# Design review: a nanobody against a Veillonella DUF1492 protein

The target is a DUF1492 domain-containing protein from Veillonella, and the sequence used here may be just one domain of it.

Target sequence: MTAIQCLERLRDMQIELRRLERDIKELRSKLYSLKAIDYSKDRISGGHSKDLGDEVAEFNDKLNEAQAKWQRLISYSDTVDEMINQIGSCEYRALLHERYINCGSWEQVAEVVGVTREWIRKRMYREAIHEFEKIYKKSWHELAVIGTENVI

Starting nanobody (VHH): QVQLVESGGGLVQAGGSLRLSCAASGRTFDIYRYGWFRRAPGKEREFVATIYDITGTTFYTDSVKGRFTISRDHAKNTVSLQMNSLRPEDTAVYYCAASRSLLSKRRVEGYDYWGQGTRVTVSA

A model of the two together, with the target as the first chain:
Amino acid sequence: MTAIQCLERLRDMQIELRRLERDIKELRSKLYSLKAIDYSKDRISGGHSKDLGDEVAEFNDKLNEAQAKWQRLISYSDTVDEMINQIGSCEYRALLHERYINCGSWEQVAEVVGVTREWIRKRMYREAIHEFEKIYKKSWHELAVIGTENVI
Amino acid sequence: QVQLVESGGGLVQAGGSLRLSCAASGRTFDIYRYGWFRRAPGKEREFVATIYDITGTTFYTDSVKGRFTISRDHAKNTVSLQMNSLRPEDTAVYYCAASRSLLSKRRVEGYDYWGQGTRVTVSA
């Protein structure tokens, strides 16, 4: 896995988790609606509540999935952030942190660093990646293991 | 926008407990993380705890681990910090914070919205 692939994986993990969390937010809203219906009725014994039970089970399954993904994302992010923090240049650290830790657009990166997007594209990004790569080569074994654990 | 209002600060003796509360209002649907930060006299604001809004996953700075508990109440739209076994070095103004970002959990720059702060004083 290249230094760039390592950084891009961090963004990809964030995108995946955001999609999952949108699903959970929607399910939570649906569960509140279903609970309101059940509460407003006198319950009758029998299979009356199957839809609510199915939705609660799905919600809990997705919460467990999200919690596991959060734990991996945070561990991976902490390792990458520690590597970024070893870079000597404060400008390169700010660039990589905004892009990959904060998942910012290139416009947001340019604003944080105080330069043009063109300057980043022509020179700064390559230099920042080169500095990160020096540190990454010393640590790539640990990151490769953490990255493959995203399956769990 | 999002508004955050802290409450529950005060004076307490070492070994005591306090519970801070943060009421969130406004467009909170886009908030992914809530956090507590603190600023001791003459020092920079530092991370205390964060909670991820959906999963409830929590992280703490080492100095408060095992003593402080951050929690989230979705129905009341509040975030709380239970502080036990308080020490004089916990004396600070405590700030509630909210973020639209998934990561940056330990950095001030990673939070978009801030409360006014509530003062906690722990006497020896």
């Amino acid at each position: 896995m290249t230094a760039i692939q390592c950084l891009e994986r961090l963004r990809d993990m964030q995108i995946e988790l955001r999609r999952l969390e949108r699903d959970i937010k929607e399910l939570r809203s649906k569960l509140y609606s279903l609970k309101a219906i059940d509460y407003s009725k006198d319950r009758i014994s029998g299979g009356h509540s199957k839809d609510l039970g199915d939705e609660v089970a799905e919600f809990n399954d997705k919460l467990n999935e999200a919690q596991a993904k959060w734990q991996r994302l945070i561990s991976y992010s902490d390792t990458v952030d520690e590597m970024i923090n070893q870079i000597g240049s404060c400008e390169y650290r700010a660039l990589l942190h905004e892009r990959y830790i904060n998942c910012g657009s290139w416009e947001q990166v340019a604003e944080v660093v105080g330069v043009t997007r063109e300057w980043i594209r022509k020179r700064m990004y390559r230099e920042a990646i080169h500095e990160f790569e020096k540190i990454y080569k010393k640590s790539w074994h640990e990151l490769a293991v953490i990255g493959t654990e995203n399956v769990i | 926008q999002v508004q955050l209002v802290e409450s529950g600060g005060g004076l307490v003796q070492a070994g005591g407990s306090l519970r801070l509360s943060c009421a969130a209002s406004g467009r909170t649907f886009d908030i992914y993380r809530y956090g507590w930060f603190r600023r001791a006299p003459g020092k920079e604001r530092e991370f205390v705890a964060t909670i991820y809004d959906i999963t409830g996953t929590t992280f703490y700075t080492d100095s408060v681990k095992g003593r402080f508990t951050i929690s989230r109440d979705h129905a009341k739209n509040t975030v709380s910090l239970q502080m036990n076994s308080l020490r004089p070095e916990d004396t600070a103004v405590y700030y509630c914070a909210a973020s639209r970002s998934l990561l940056s959990k330990r950095r001030v720059e990673g939070y978009d919205y801030w409360g006014q702060g509530t003062r906690v004083t722990v006497s020896a």

The site is helical. It combines the target's nonpolar Met13, Leu17, Ile24, Trp70, Ile74 and Ile101 with acidic Glu21, Asp78 and Asp81, basic Arg18, Lys25 and Arg28, and several uncharged polar residues. Numbering is sequential along each chain and follows no antibody scheme.

All structures and effects on binding are computed, and none has been measured. Each mutant is compared with the template, meaning the best design up to that point.

## 1. Arginine in place of Leu102

The binder is altered by arginine in place of Leu102, in CDR3. The leucine's contacts are unknown because the starting design cannot be placed reliably on the target. The edit tightens the predicted grip, and this mutant becomes the template.

Arg102 forms a salt bridge with the target's Glu21, which probably outweighs repulsion from the target's nearby Arg18.

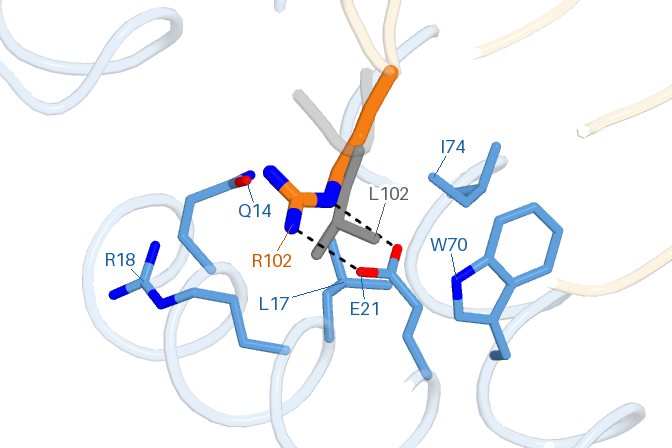
Arginine (orange) in place of Leu102 (gray), with target residues in blue, including Leu17, Arg18 and Glu21. Only one of the repeated predictions is pictured each time, with dashes for its possible hydrogen bonds; the discussion ignores those that don't recur across predictions.

## 2. Valine in place of Thr57

Thr57, in the binder's CDR2, rests against the target's Trp70. Following the change to valine, predicted binding is greatly enhanced, and the edit is kept.

Val57 lies against the target's Gln67 and Gln71 as well as Trp70. Valine has threonine's shape with a methyl instead of a hydroxyl, which likely suits a spot sheltered by an aromatic ring. Elsewhere, binder Leu103 gains contact with target Asp78 and Asp81, while binder Thr55 loses a backbone hydrogen bond to target Arg28 and binder Arg107 leaves target Asn85.

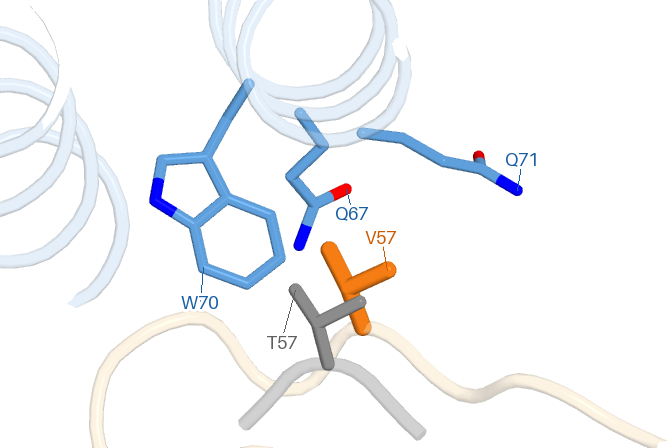
Valine in place of Thr57, with target Gln67, Trp70 and Gln71.

## 3. Phenylalanine in place of Lys105

Lys105 in CDR3 forms a salt bridge with the target's Asp78. With phenylalanine there, the binder is expected to bind more tightly, and the template takes this edit too.

The ring lies across the target's Ile74 and Asp78, suggesting that covering this surface is worth more than the charge pair. Binder Ile54 now meets target Glu21, Arg102 meets target Leu17, and Thr55 regains its bond to target Arg28. Binder Leu103 gives up its new contacts, and Ser104 loses a backbone hydrogen bond to target Asp78.

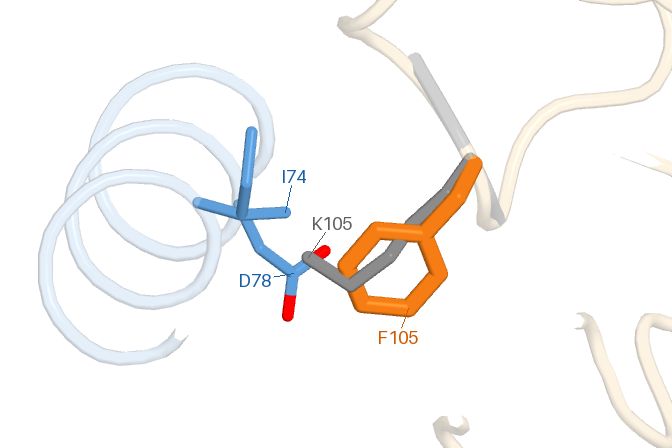
Phenylalanine in place of Lys105, with target Ile74 and Asp78 and the old binder overlaid on the new pose.

## 4. Tyrosine in place of Arg106

Arg106 in CDR3 leans on the target's Asp78 and forms a salt bridge with it. In a word, the prediction for tyrosine here is worse. The template stands.

Tyr106 still touches Asp78 and hydrogen-bonds to the target's Glu82, but a neutral hydroxyl is probably a poor substitute for a positive charge beside these acids. CDR2 contacts also rearrange and binder Arg102 leaves target Leu17, so the cause may not be wholly local.

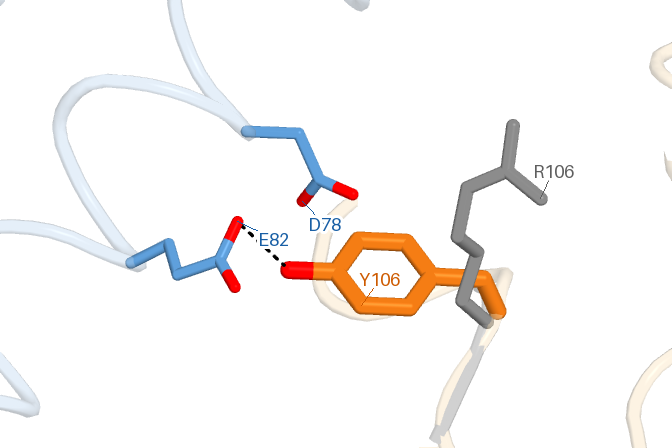
Tyrosine in place of Arg106, with target Asp78 and Glu82 and the old binder overlaid on the new pose.

## 5. Glycine in place of Arg102

The template's Arg102 lies along the target's Leu17 and pairs with its Glu21, close to its Arg18. When glycine is introduced, the modeled complex is weaker, and the edit is dropped.

Gly102 only grazes the target's Ile74, and binder Leu103 loses contact with target Met13. Removing both the salt bridge and the arginine's packing is the likely cost.

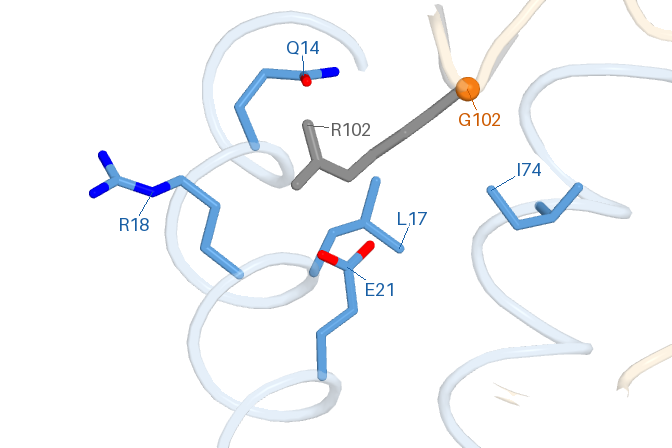
Glycine in place of Arg102, with target Leu17, Arg18, Glu21 and Ile74.

## 6. Aspartate in place of Arg102

This edit reverses the charge of the binder residue paired with target Glu21. Introduced into the template, aspartate produces a large loss in predicted binding and is not kept.

Asp102 forms a salt bridge with the target's Arg18 but sits near the negative Glu21, and binder Leu103 loses target Met13 and Ser77. Either charge finds a partner here, yet complementing Glu21 appears to matter more.

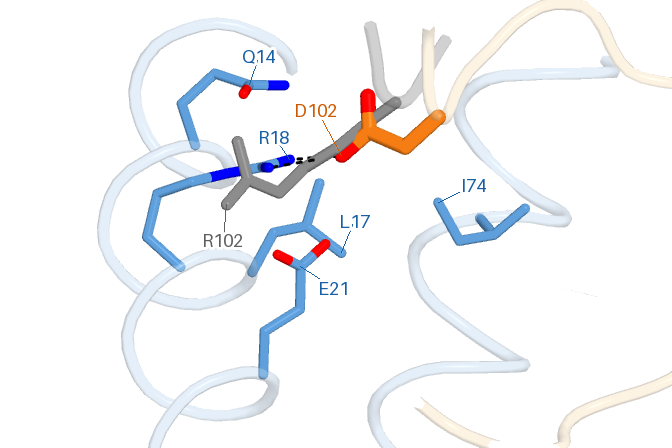
Aspartate in place of Arg102, with target Leu17, Arg18 and Glu21.

## 7. Valine in place of Gly56

The binder is altered by valine in place of Gly56, a CDR2 residue that just brushes the target's Arg28. Its predicted grip stays about as it was, and the template is unchanged.

Val56 makes the same glancing contact, so the added side chain seems to find little to hold or obstruct.

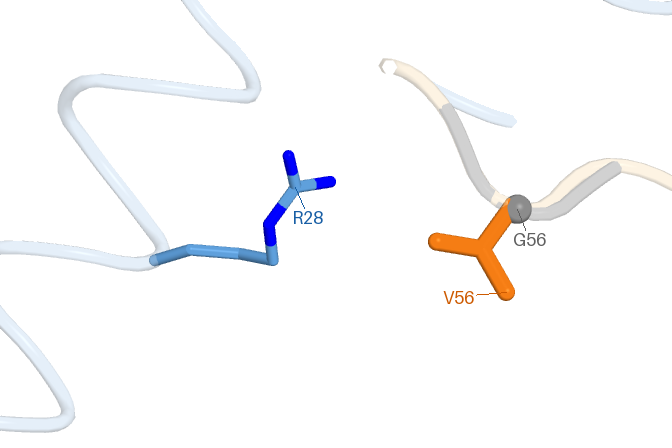
Valine in place of Gly56, with target Arg28.

## 8. Aspartate in place of Tyr52

Tyr52 in CDR2 sits against the target's Trp70 and Ile74. Following the change to aspartate, computed binding is sharply reduced, so tyrosine stays.

Asp52 loses that packing and brings a negative charge near the target's Glu21, and both effects probably contribute. The pose shifts: binder Arg33 meets Trp70, binder Thr55 leaves target Ile24 and Trp70, and binder Val57 leaves target Gln71.

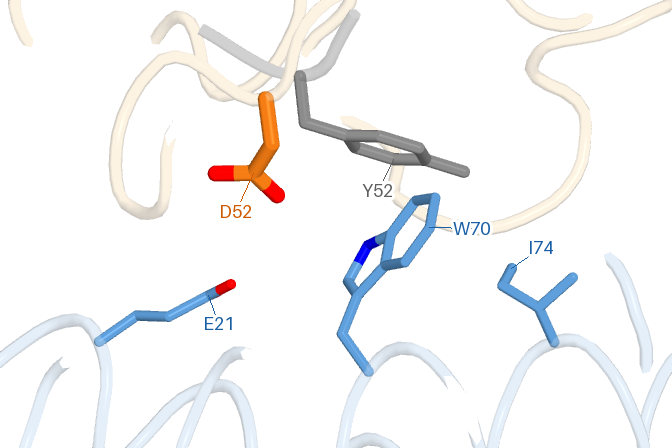
Aspartate in place of Tyr52, with target Glu21, Trp70 and Ile74.

## 9. Isoleucine in place of Arg102

Here a nonpolar side chain replaces the arginine that contacts target Leu17 and Glu21. With isoleucine, the binder is expected to bind less tightly, and the template keeps arginine.

Ile102 nestles against the target's Leu17, Trp70 and Ile74, while binder Leu103 loses target Met13. Extra hydrophobic contact apparently cannot repay the lost salt bridge, even with the repulsion from target Arg18 gone.

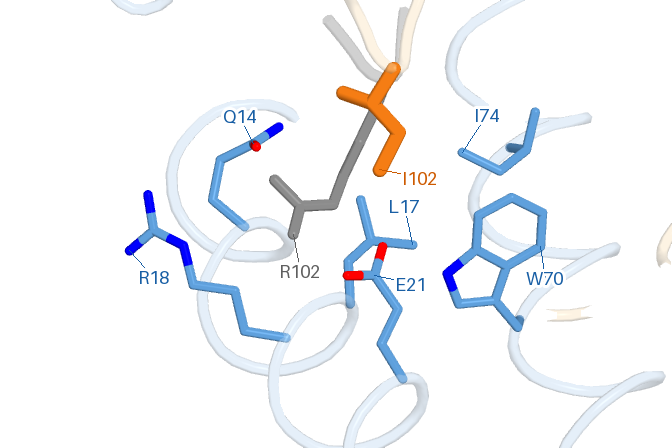
Isoleucine in place of Arg102, with target Leu17, Glu21, Trp70 and Ile74.

## 10. Serine in place of Phe105

The template's Phe105 covers target Ile74 and Asp78. Summed up briefly, the prediction for serine is much worse, and the edit is set aside.

Ser105 makes backbone and side-chain hydrogen bonds with Asp78 but no longer covers Ile74, and binder Leu103 loses target Met13. Serine and lysine both offer Asp78 a polar partner and both trail phenylalanine, which points to nonpolar packing as this position's role.

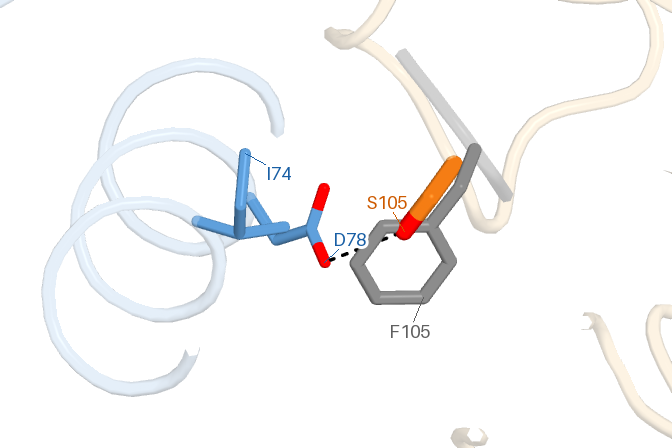
Serine in place of Phe105, with target Ile74 and Asp78.

## 11. Arginine in place of Thr55

Thr55 in CDR2 fits against the target's Ile24 and Trp70 and makes backbone hydrogen bonds with its Arg28 and Gln67. When arginine is introduced, the modeled complex is far weaker, so threonine remains.

Arg55 merely skims Arg28 and Gln67. The neighboring binder Ile54 meets Trp70 but loses its hold on target Lys25 and Arg28. The long, charged side chain probably cannot fit where threonine does and unseats the loop.

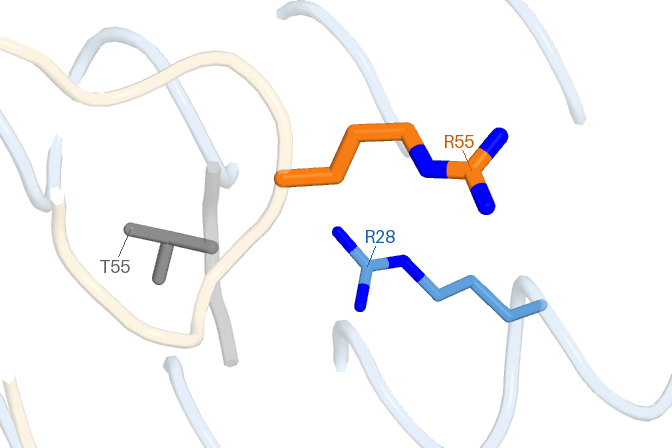
Arginine in place of Thr55, with target Arg28 and the old binder overlaid on the new pose.

## 12. Glycine in place of Ser104

Ser104 in CDR3 hydrogen-bonds to the target's Asp81. Introduced into the template, glycine produces essentially no net change in predicted binding and is not adopted.

Gly104 has only faint contact with target Asp81 and Ile101, so the hydrogen bond seems dispensable. Binder Leu103 loses target Met13 here too, suggesting that this loss alone does not explain the weaker mutants that share it.

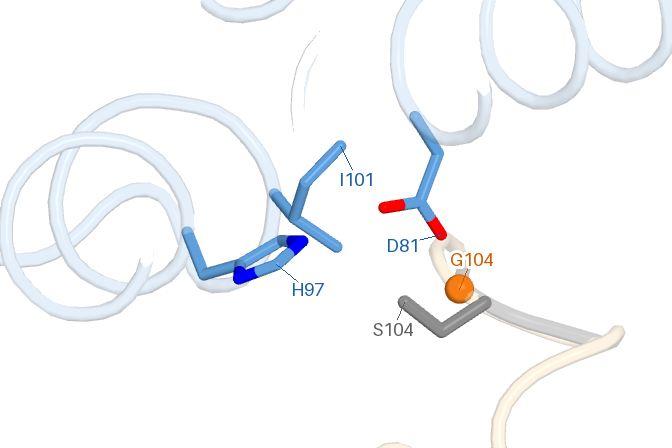
Glycine in place of Ser104, with target Asp81, His97 and Ile101.

## 13. Glutamine in place of Thr55

The binder is altered by glutamine in place of Thr55, which touches target Ile24 and Trp70 and bonds to target Arg28 and Gln67. Its predicted grip is loosened, and the template stands.

Gln55 keeps the packing and the Gln67 bond and reaches target Glu21, which binder Ile54 ceases to touch. The backbone bond to Arg28 is lost, perhaps because the loop adjusts to a longer side chain.

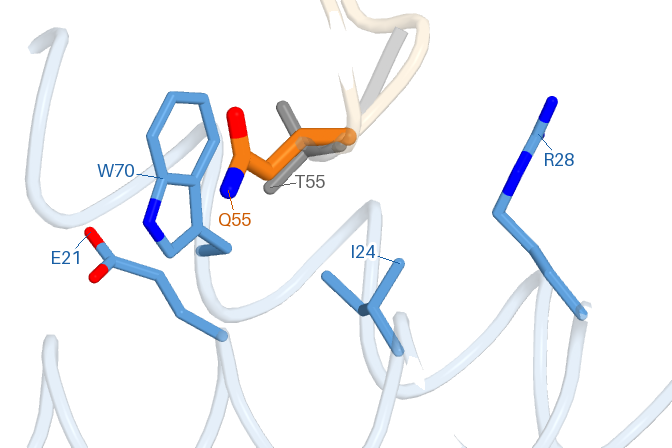
Glutamine in place of Thr55, with target Glu21, Ile24, Arg28 and Trp70.

## 14. Arginine in place of Phe59

Phe59 in CDR2 lies against the target's Gln71 and Ile74. Following the change to arginine, predicted binding is reduced, and the edit is dropped.

Arg59 trades that packing for a hydrogen bond to target Ser75 and a salt bridge with target Asp78. Binder Thr55 also loses target Ile24, and binder Leu103 loses target Met13 and Ser77. As at position 105, a ring over Ile74 seems more valuable than another charge beside Asp78.

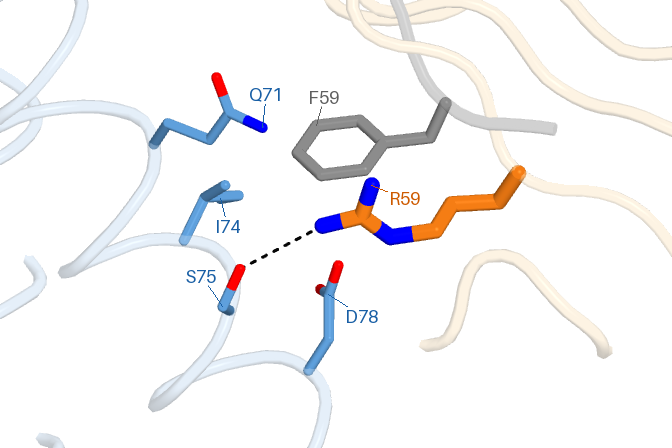
Arginine in place of Phe59, with target Gln71, Ile74, Ser75 and Asp78.

## 15. Phenylalanine in place of Thr55

An aromatic ring replaces the threonine seated against target Ile24 and Trp70. With phenylalanine, the binder is expected to bind much less tightly, and the template is unchanged.

Phe55 touches the target's Ile24, Arg28, Gln67 and Trp70, but the backbone hydrogen bonds are gone, as is binder Leu103's contact with target Met13. Taken with arginine and glutamine, this suggests that larger residues disturb those bonds, with glutamine suffering least because it keeps the one to Gln67.

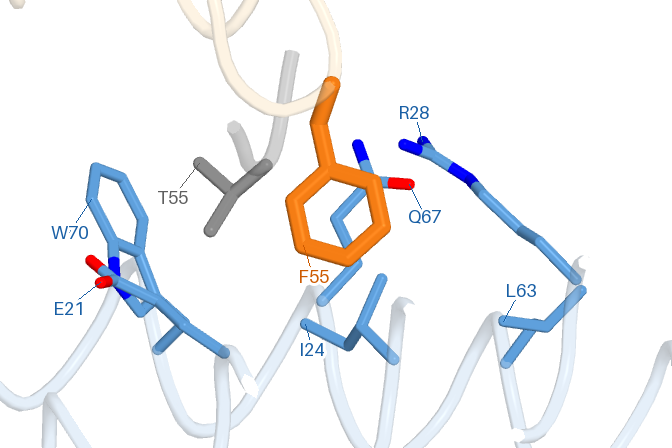
Phenylalanine in place of Thr55, with target Ile24, Arg28, Gln67 and Trp70.

## 16. Aspartate in place of Gly56

The binder's Gly56 has only marginal contact with target Arg28. In a word, the prediction for aspartate is neutral, and glycine stays.

Asp56 forms a salt bridge with Arg28, so the contacts alone do not explain the lack of gain. Water may compete well for charges at this seemingly peripheral spot.

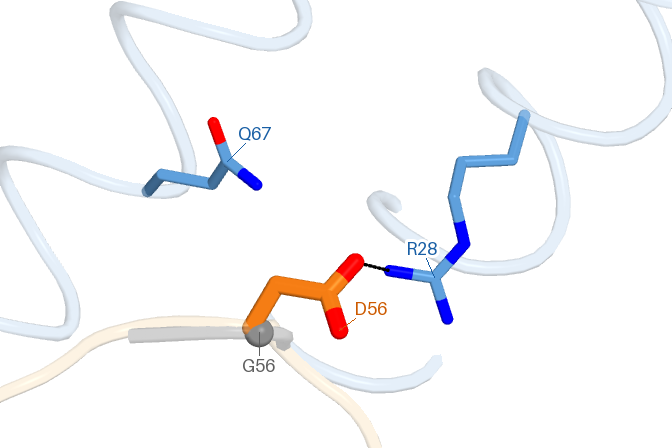
Aspartate in place of Gly56, with target Arg28 and Gln67.

## The resulting design

The best design is mutant 3, carrying arginine in place of Leu102, valine in place of Thr57 and phenylalanine in place of Lys105. It is predicted to bind far better than the starting nanobody, and its interface is modeled with confidence.

Final sequence: QVQLVESGGGLVQAGGSLRLSCAASGRTFDIYRYGWFRRAPGKEREFVATIYDITGVTFYTDSVKGRFTISRDHAKNTVSLQMNSLRPEDTAVYYCAASRSRLSFRRVEGYDYWGQGTRVTVSA

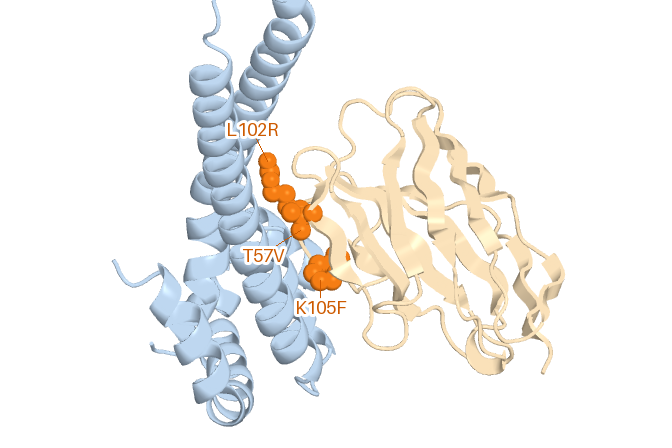
The whole final complex, with the target pale blue, the binder pale orange and the side chains that differ from the start as orange spheres.

## What this target wants

The predictions favor nonpolar cover for the target's Trp70 and Ile74, supplied by aromatic rings at binder positions 52, 59 and 105 and valine at 57. At binder position 55 they favor compact threonine, which allows backbone hydrogen bonds with target Arg28 and Gln67. They also favor arginine at binder positions 102 and 106, facing target Glu21 and Asp78 respectively.

Binder positions 56 and 104 tolerate the edits tried, without predicted gain. Binder Ile54, Leu103 and Arg107 also contact the target, but no mutant tests them.

On these predictions, avoid negative charge near target Glu21, larger side chains at binder position 55, and uncharged replacements for Arg102 or Arg106. Avoid exchanging the interface's aromatic rings for polar side chains, even when the exchange adds a hydrogen bond or salt bridge.